The target is an FMN-binding, flavin reductase-like protein from Pseudomonadota: MTNTVDIAQQLKQAMRGVAATVTIVTTGGDGAAAAPCALTASSFTSVALDPPTVLVCINRRASIHASITGRRRFCVNALRSCHVPLALACSTTGSDARFAHDAWRTDAATGLPYLENAQTSFFCDTLEQVEVGSHSILVGRVTRVAMSVDVNPLMYVNGAFAAVRSLPSDAGGG

The starting design is a 63-residue minibinder: MKNFENFDFMFDFFGEDVKEEIKELYKKYKDEDEFRKQLHKLLKKHFGIPDEEIEEALDMIFN

The binder's fourth helix lies against target P85, L88 and A89. The loop after its first helix reaches from target S91 and T92 across to Y156, F161 and K12. All structures and binding effects here are computed estimates, which experiments would have to confirm. Mutations are always in the binder, and each round is compared with the running best.

## Round 1: F13→L + H46→M

Loop residue F13 rests against target V22, T40, Y156 and F161, while H46 in helix 3 grazes target G159. The pair is predicted to be tolerated, without gain, so the starting design stays. L13 has no lasting contact, and binder D17 gains a salt bridge to target K12, which may offset the loss.

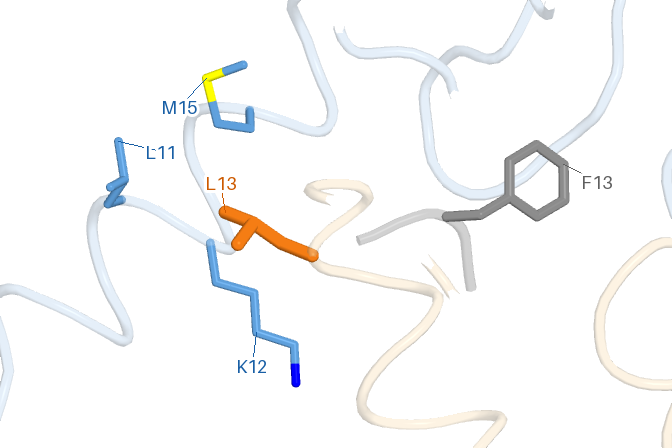
F13→L near target L11, K12 and M15, with the old binder overlaid on the new pose (old side chain gray, new orange, target blue). Each close-up shows one of several predicted models, with close polar atoms joined by dashes; some don't hold up in repeat predictions, and the text doesn't count them.

## Round 2: A57→S + I61→D

In helix 4, A57 meets target P85 and L88, and I61 meets target A89 and T92. These mutations are predicted to impair binding severely and are dropped. The variant cannot be placed reliably. Putting a hydroxyl and a charge against a largely nonpolar surface is probably costly, though their effects cannot be separated.

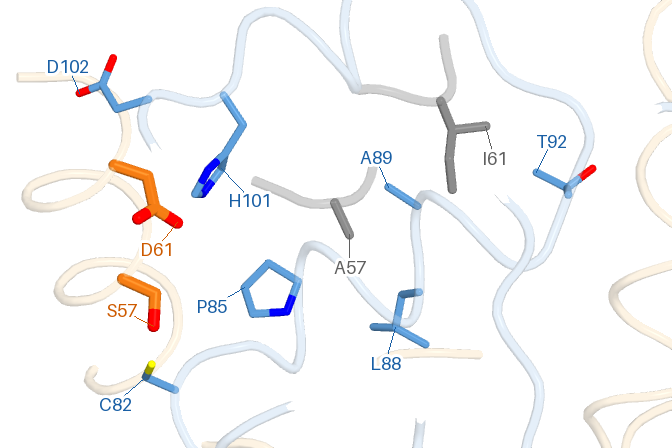
A57→S + I61→D overlaid on the earlier pose, near target P85, L88, A89 and T92.

## Round 3: F13→D + M60→I

F13 lies by the target's Y156 and F161 rings, and M60 in helix 4 spans target P85, L86, A89 and R98. Expected affinity hardly moves, and neither mutation is kept. D13 makes only glancing contacts, while I60 retains A89 and R98. Binder F11 now meets Y156, perhaps standing in for the missing ring.

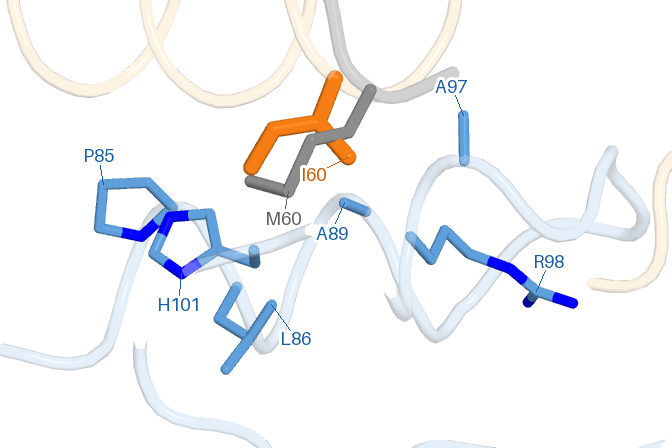
M60→I with target P85, L86, A89 and R98.

## Round 4: D12→E

Loop residue D12 hydrogen-bonds to target H135. The longer acid is predicted to be neutral and is not adopted. E12 loses that bond and only brushes target M15, S42 and S43, suggesting that the bond is dispensable here.

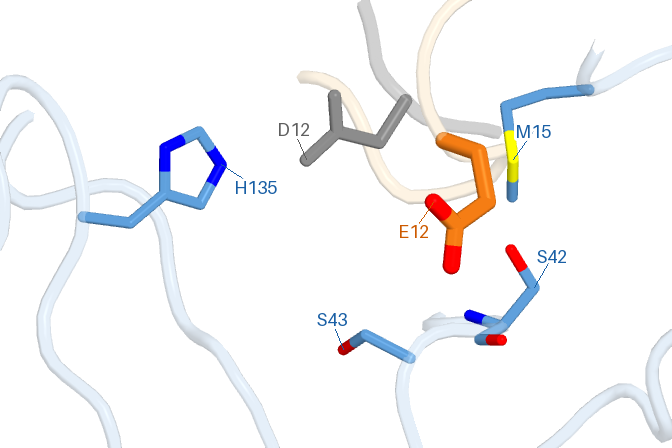
D12→E among target M15, S42, S43 and H135.

## Round 5: N6→Q + L43→H

N6 in helix 1 hydrogen-bonds to target T93, and L43 in helix 3 lightly contacts target L88. The combination is predicted to be highly damaging and is discarded. No dependable pose emerges. One possibility is that L43 supports the binder's own core, where a polar ring would fit poorly.

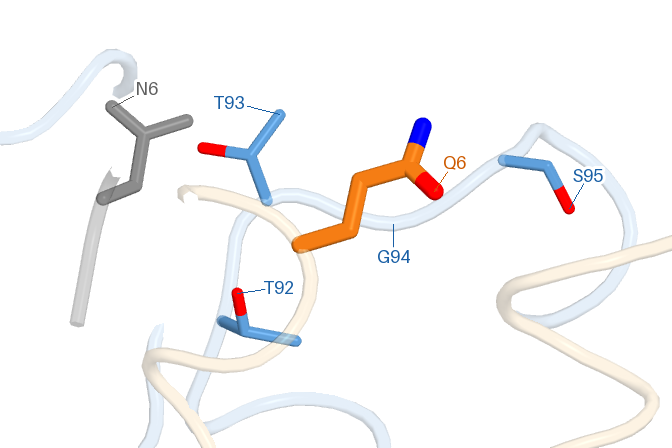
N6→Q superimposed on the earlier pose, beside target T92, T93 and S95.

## Round 6: I61→S

I61 sits against target A89 and T92. Serine is predicted to be tolerated, though it earns no place in the running best. S61 only skims those residues, while binder F4 picks up T92. A large nonpolar side chain therefore seems optional at 61, pointing to the charge or A57→S as the trouble in round 2.

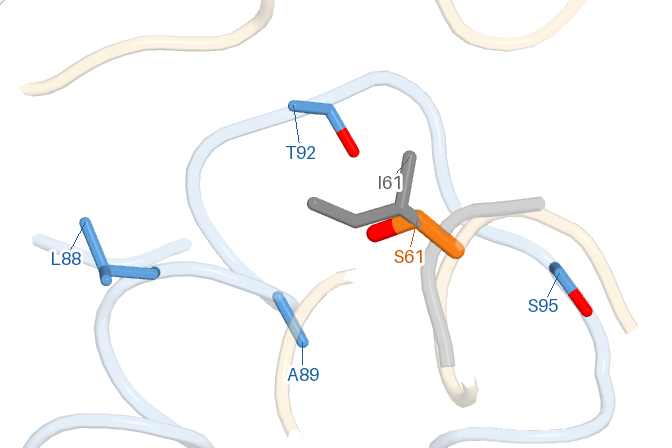
I61→S with target L88, A89, T92 and S95.

## Round 7: E16→V + E56→L

Loop residue E16 leans on target K12, and E56 in helix 4 on target P85. Predicted binding stays level, so both glutamates remain. The new side chains keep the same partners in a shifted pose. Binder D17 gains a salt bridge to K12 as F13 loses target T40 and F161, possibly an even trade.

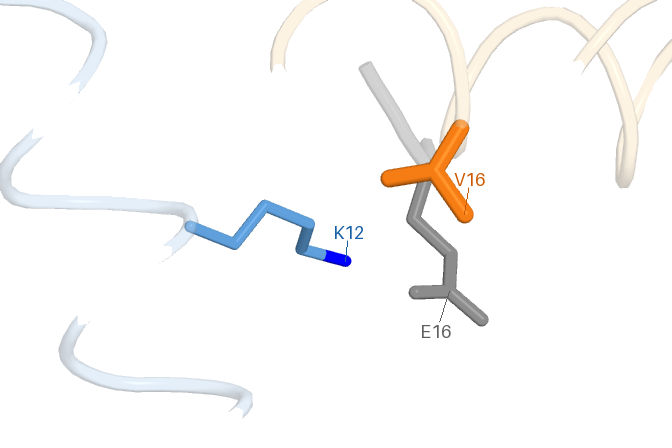
E16→V beside target K12.

## Round 8: N3→K + K37→E

The backbone of N3 in helix 1 hydrogen-bonds to target T92, whereas K37 in helix 3 has no persistent target partner. The mutations are expected to leave affinity much the same and are set aside. K3 just reaches target T93 and E37 stays unengaged, so the lost bond appears to matter little.

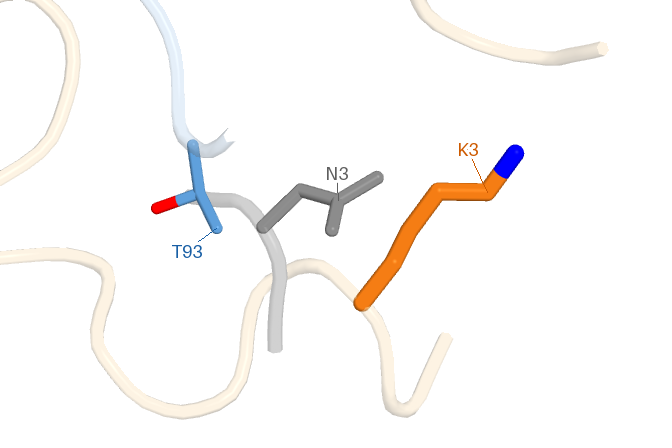
N3→K next to target T93.

## Round 9: E16→D

E16 rests against target K12. Shortening it is predicted to make little difference, and the running best stands. D16 does form a salt bridge with K12, but such pairs often yield little once both charges give up their water.

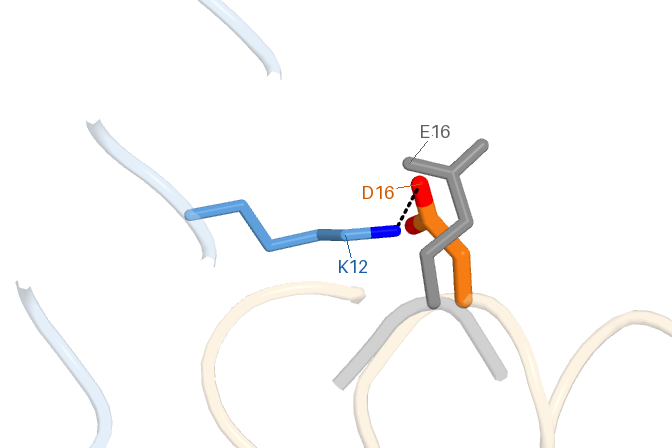
E16→D with target K12.

## Round 10: F47→L

F47 in helix 3 contacts target Y156, A160 and F161. Leucine is predicted to be tolerated but is not carried forward. L47 keeps A160 and F161 and exchanges Y156 for target L88, suggesting that this patch accepts aliphatic as well as aromatic bulk.

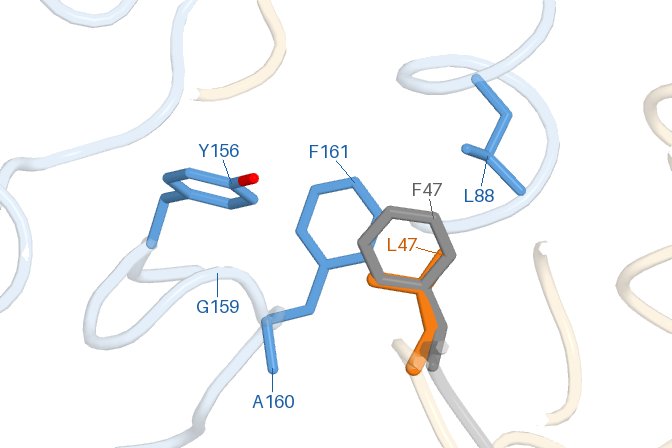
F47→L among target L88, Y156, A160 and F161.

## Round 11: G15→I + I49→S

G15 in the first loop has no stable target contact, and I49, in the loop before helix 4, covers target V84. This pair is expected to reduce affinity and is rejected. The pose moves, with S49 only grazing V84 and I15 finding no partner. Lost nonpolar packing, lost glycine flexibility or both could be responsible.

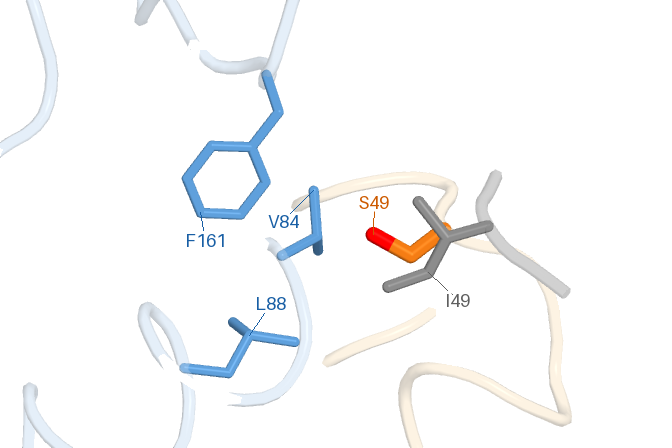
I49→S near target V84, L88 and F161.

## Round 12: E53→Q + N63→E

E53 in helix 4 touches target P85, and the backbone of terminal N63 hydrogen-bonds to target S95. No real change in binding is predicted, and neither mutation is retained. Q53 still meets P85, a contact that seems not to need the charge. E63 loses the S95 bond at no apparent cost.

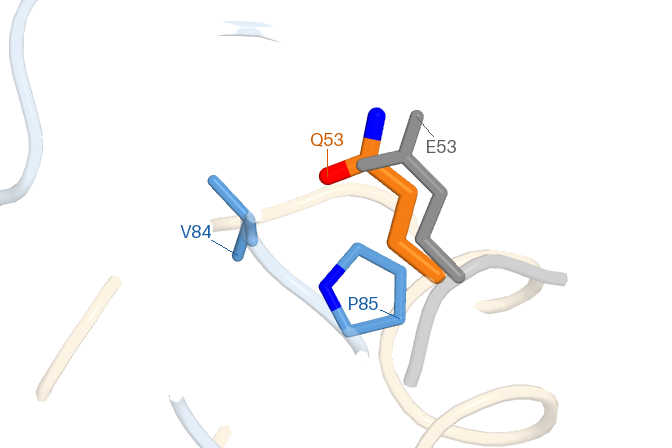
E53→Q beside target V84 and P85.

## Round 13: L43→Q + I61→V

L43 lies at the edge of target L88, and I61 against target A89 and T92. The pair is predicted to impair binding greatly and is dropped. The model gives no trustworthy placement. Since even serine is tolerated at 61, suspicion falls on L43→Q, which echoes the polar substitution in round 5.

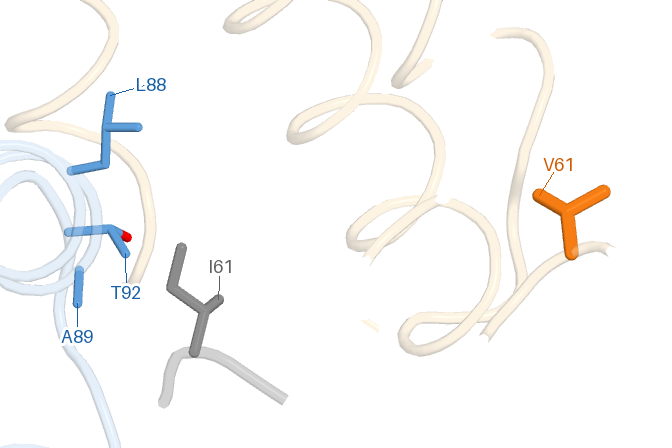
I61→V overlaid on the earlier pose, with target L88, A89 and T92.

## Round 14: E16→S

E16 again starts out against target K12. Serine is predicted to improve binding, and this variant becomes the running best. S16 itself hardly contacts the target, but the pose shifts: binder F14 meets target M15, the G15 backbone hydrogen-bonds to target R16, and D17 pairs with K12, while F13 loses contacts.

The benefit probably comes from a loop arrangement that valine and aspartate do not produce. The D17 bridge alone is an unlikely explanation, since it also appears in rounds 1 and 7.

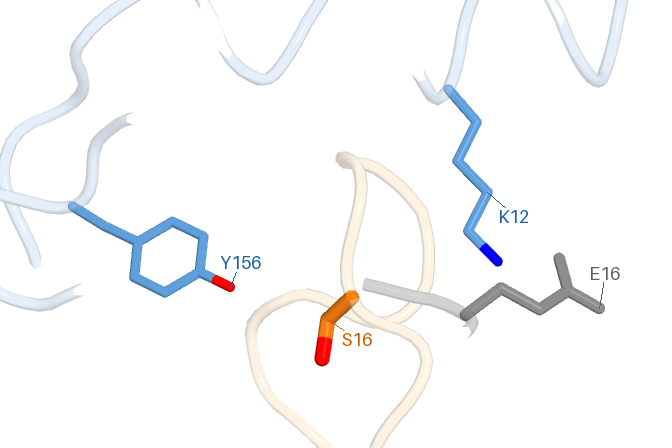
E16→S with target K12 and Y156.

## Round 15: L43→I + E53→K

L43 is in marginal contact with target L88, and E53 rests on target P85. Together the mutations are predicted to be damaging, so they are not kept. I43 packs against L88 and K53 retains P85, leaving the result unexplained by contacts. A β-branched residue in the helix or the charge reversal might be at fault.

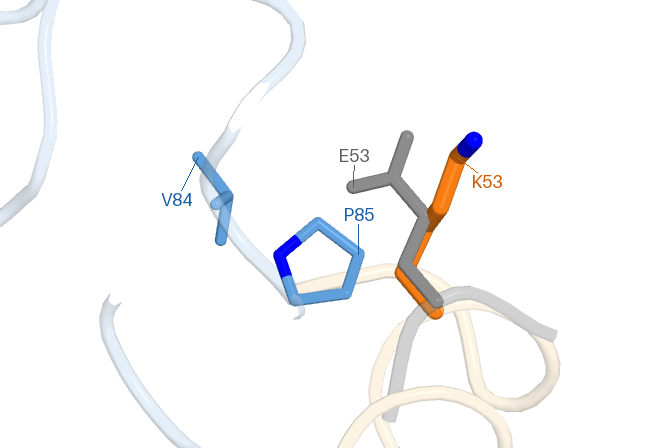
E53→K next to target V84 and P85.

## Round 16: D8→E + M10→E

In the running best, loop residue D8 contacts target L39 and A62 and hydrogen-bonds to target S63, while M10 touches target T40. The double mutation is expected to enhance affinity and is carried forward.

E10 takes over L39 and A62, bonds to both the side chain and backbone of S63, and pairs its own backbone with that of target S91. E8 now makes backbone bonds to target T93. The loop seems better anchored, with a carboxylate well suited to the donors of S63, though neither mutation is tested alone.

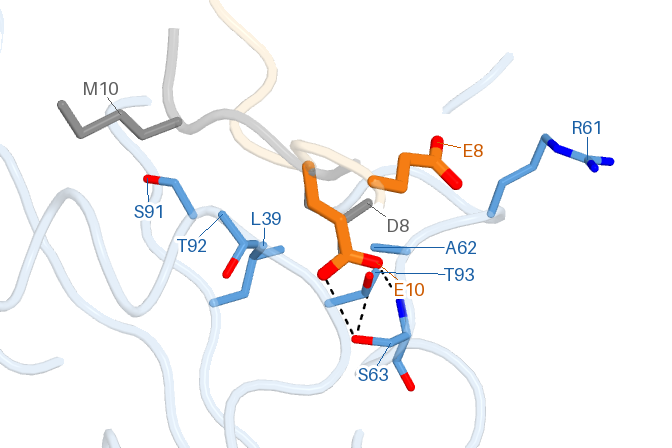
D8→E + M10→E near target L39, A62, S63, S91 and T93, with the old binder overlaid on the new pose.

## Round 17: H46→Q

H46 only brushes target G159. Glutamine is predicted to be neutral, and histidine stays. Q46 hydrogen-bonds to the G159 backbone, but a bond at the rim of an interface may simply replace one to water.

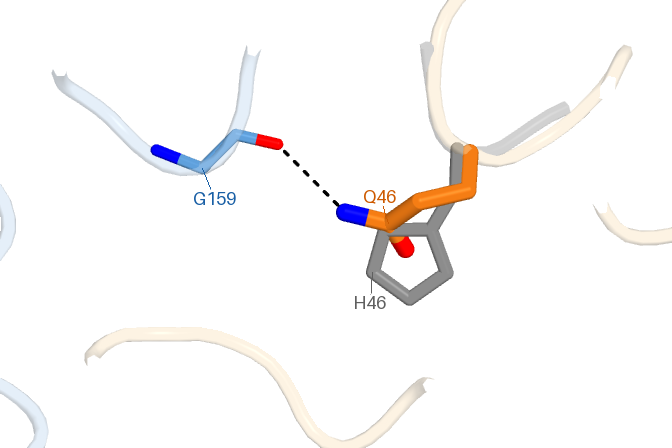
H46→Q beside target G159.

## Round 18: F11→G + F14→P

Loop residue F11 contacts target T40, A41, S42, S91 and Y156, and F14 contacts target L11 and M15. Replacing both rings is predicted to be advantageous, and the mutations are kept.

G11 preserves a backbone bond to S91, and P14 settles against M15, S42 and Y156. Binder D12 gains a backbone bond to S42 and F47 meets Y156, although some other loop contacts disappear. Glycine may make room while proline stiffens the loop, but their contributions are not isolated.

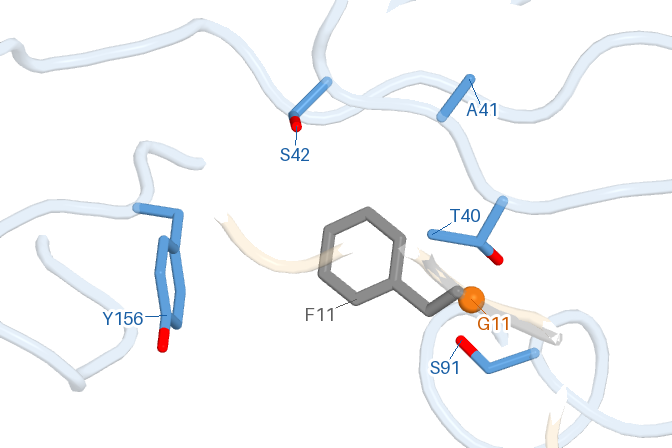
F11→G among target T40, A41, S42, S91 and Y156.

## The final design and what the target favors

The overall best carries D8→E + M10→E + F11→G + F14→P + E16→S: MKNFENFEFEGDFPGSDVKEEIKELYKKYKDEDEFRKQLHKLLKKHFGIPDEEIEEALDMIFN

It is predicted to bind far better than the starting design, and its interface is modelled with confidence.

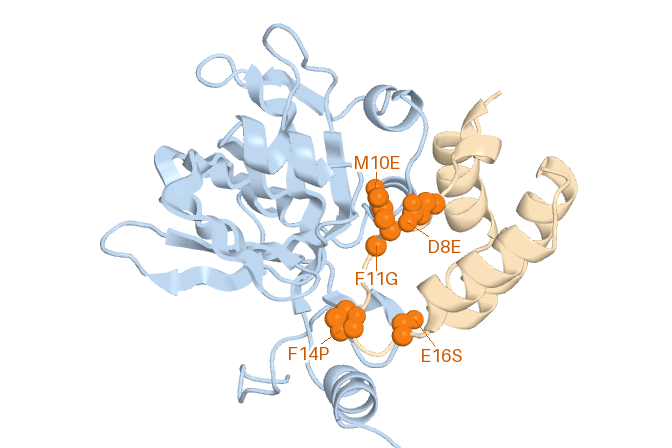
The final complex, with the target pale blue, the binder pale orange and the mutated side chains as orange spheres.

The predictions favor a first loop that fits the target through its backbone and a few well-placed side chains. Binder positions 8, 10 and 11 bond to the backbone of target T93 and S91, and glutamate at 10 engages target S63. Glycine at 11 with proline at 14, and serine at 16, appear to suit this arrangement, while acids at 17 and 20 pair with target K12.

Elsewhere, binder F47, I49, A57, M60 and I61 supply nonpolar packing around target V84, P85, L88, A89 and F161, with some latitude at 47, 60 and 61. The predictions favor keeping binder G15, L43, I49 and A57, and avoiding aspartate at 61 or lysine at 53, although each of these cautions rests on paired mutations. A single added hydrogen bond or salt bridge, as with Q46 or D16, brings no predicted gain.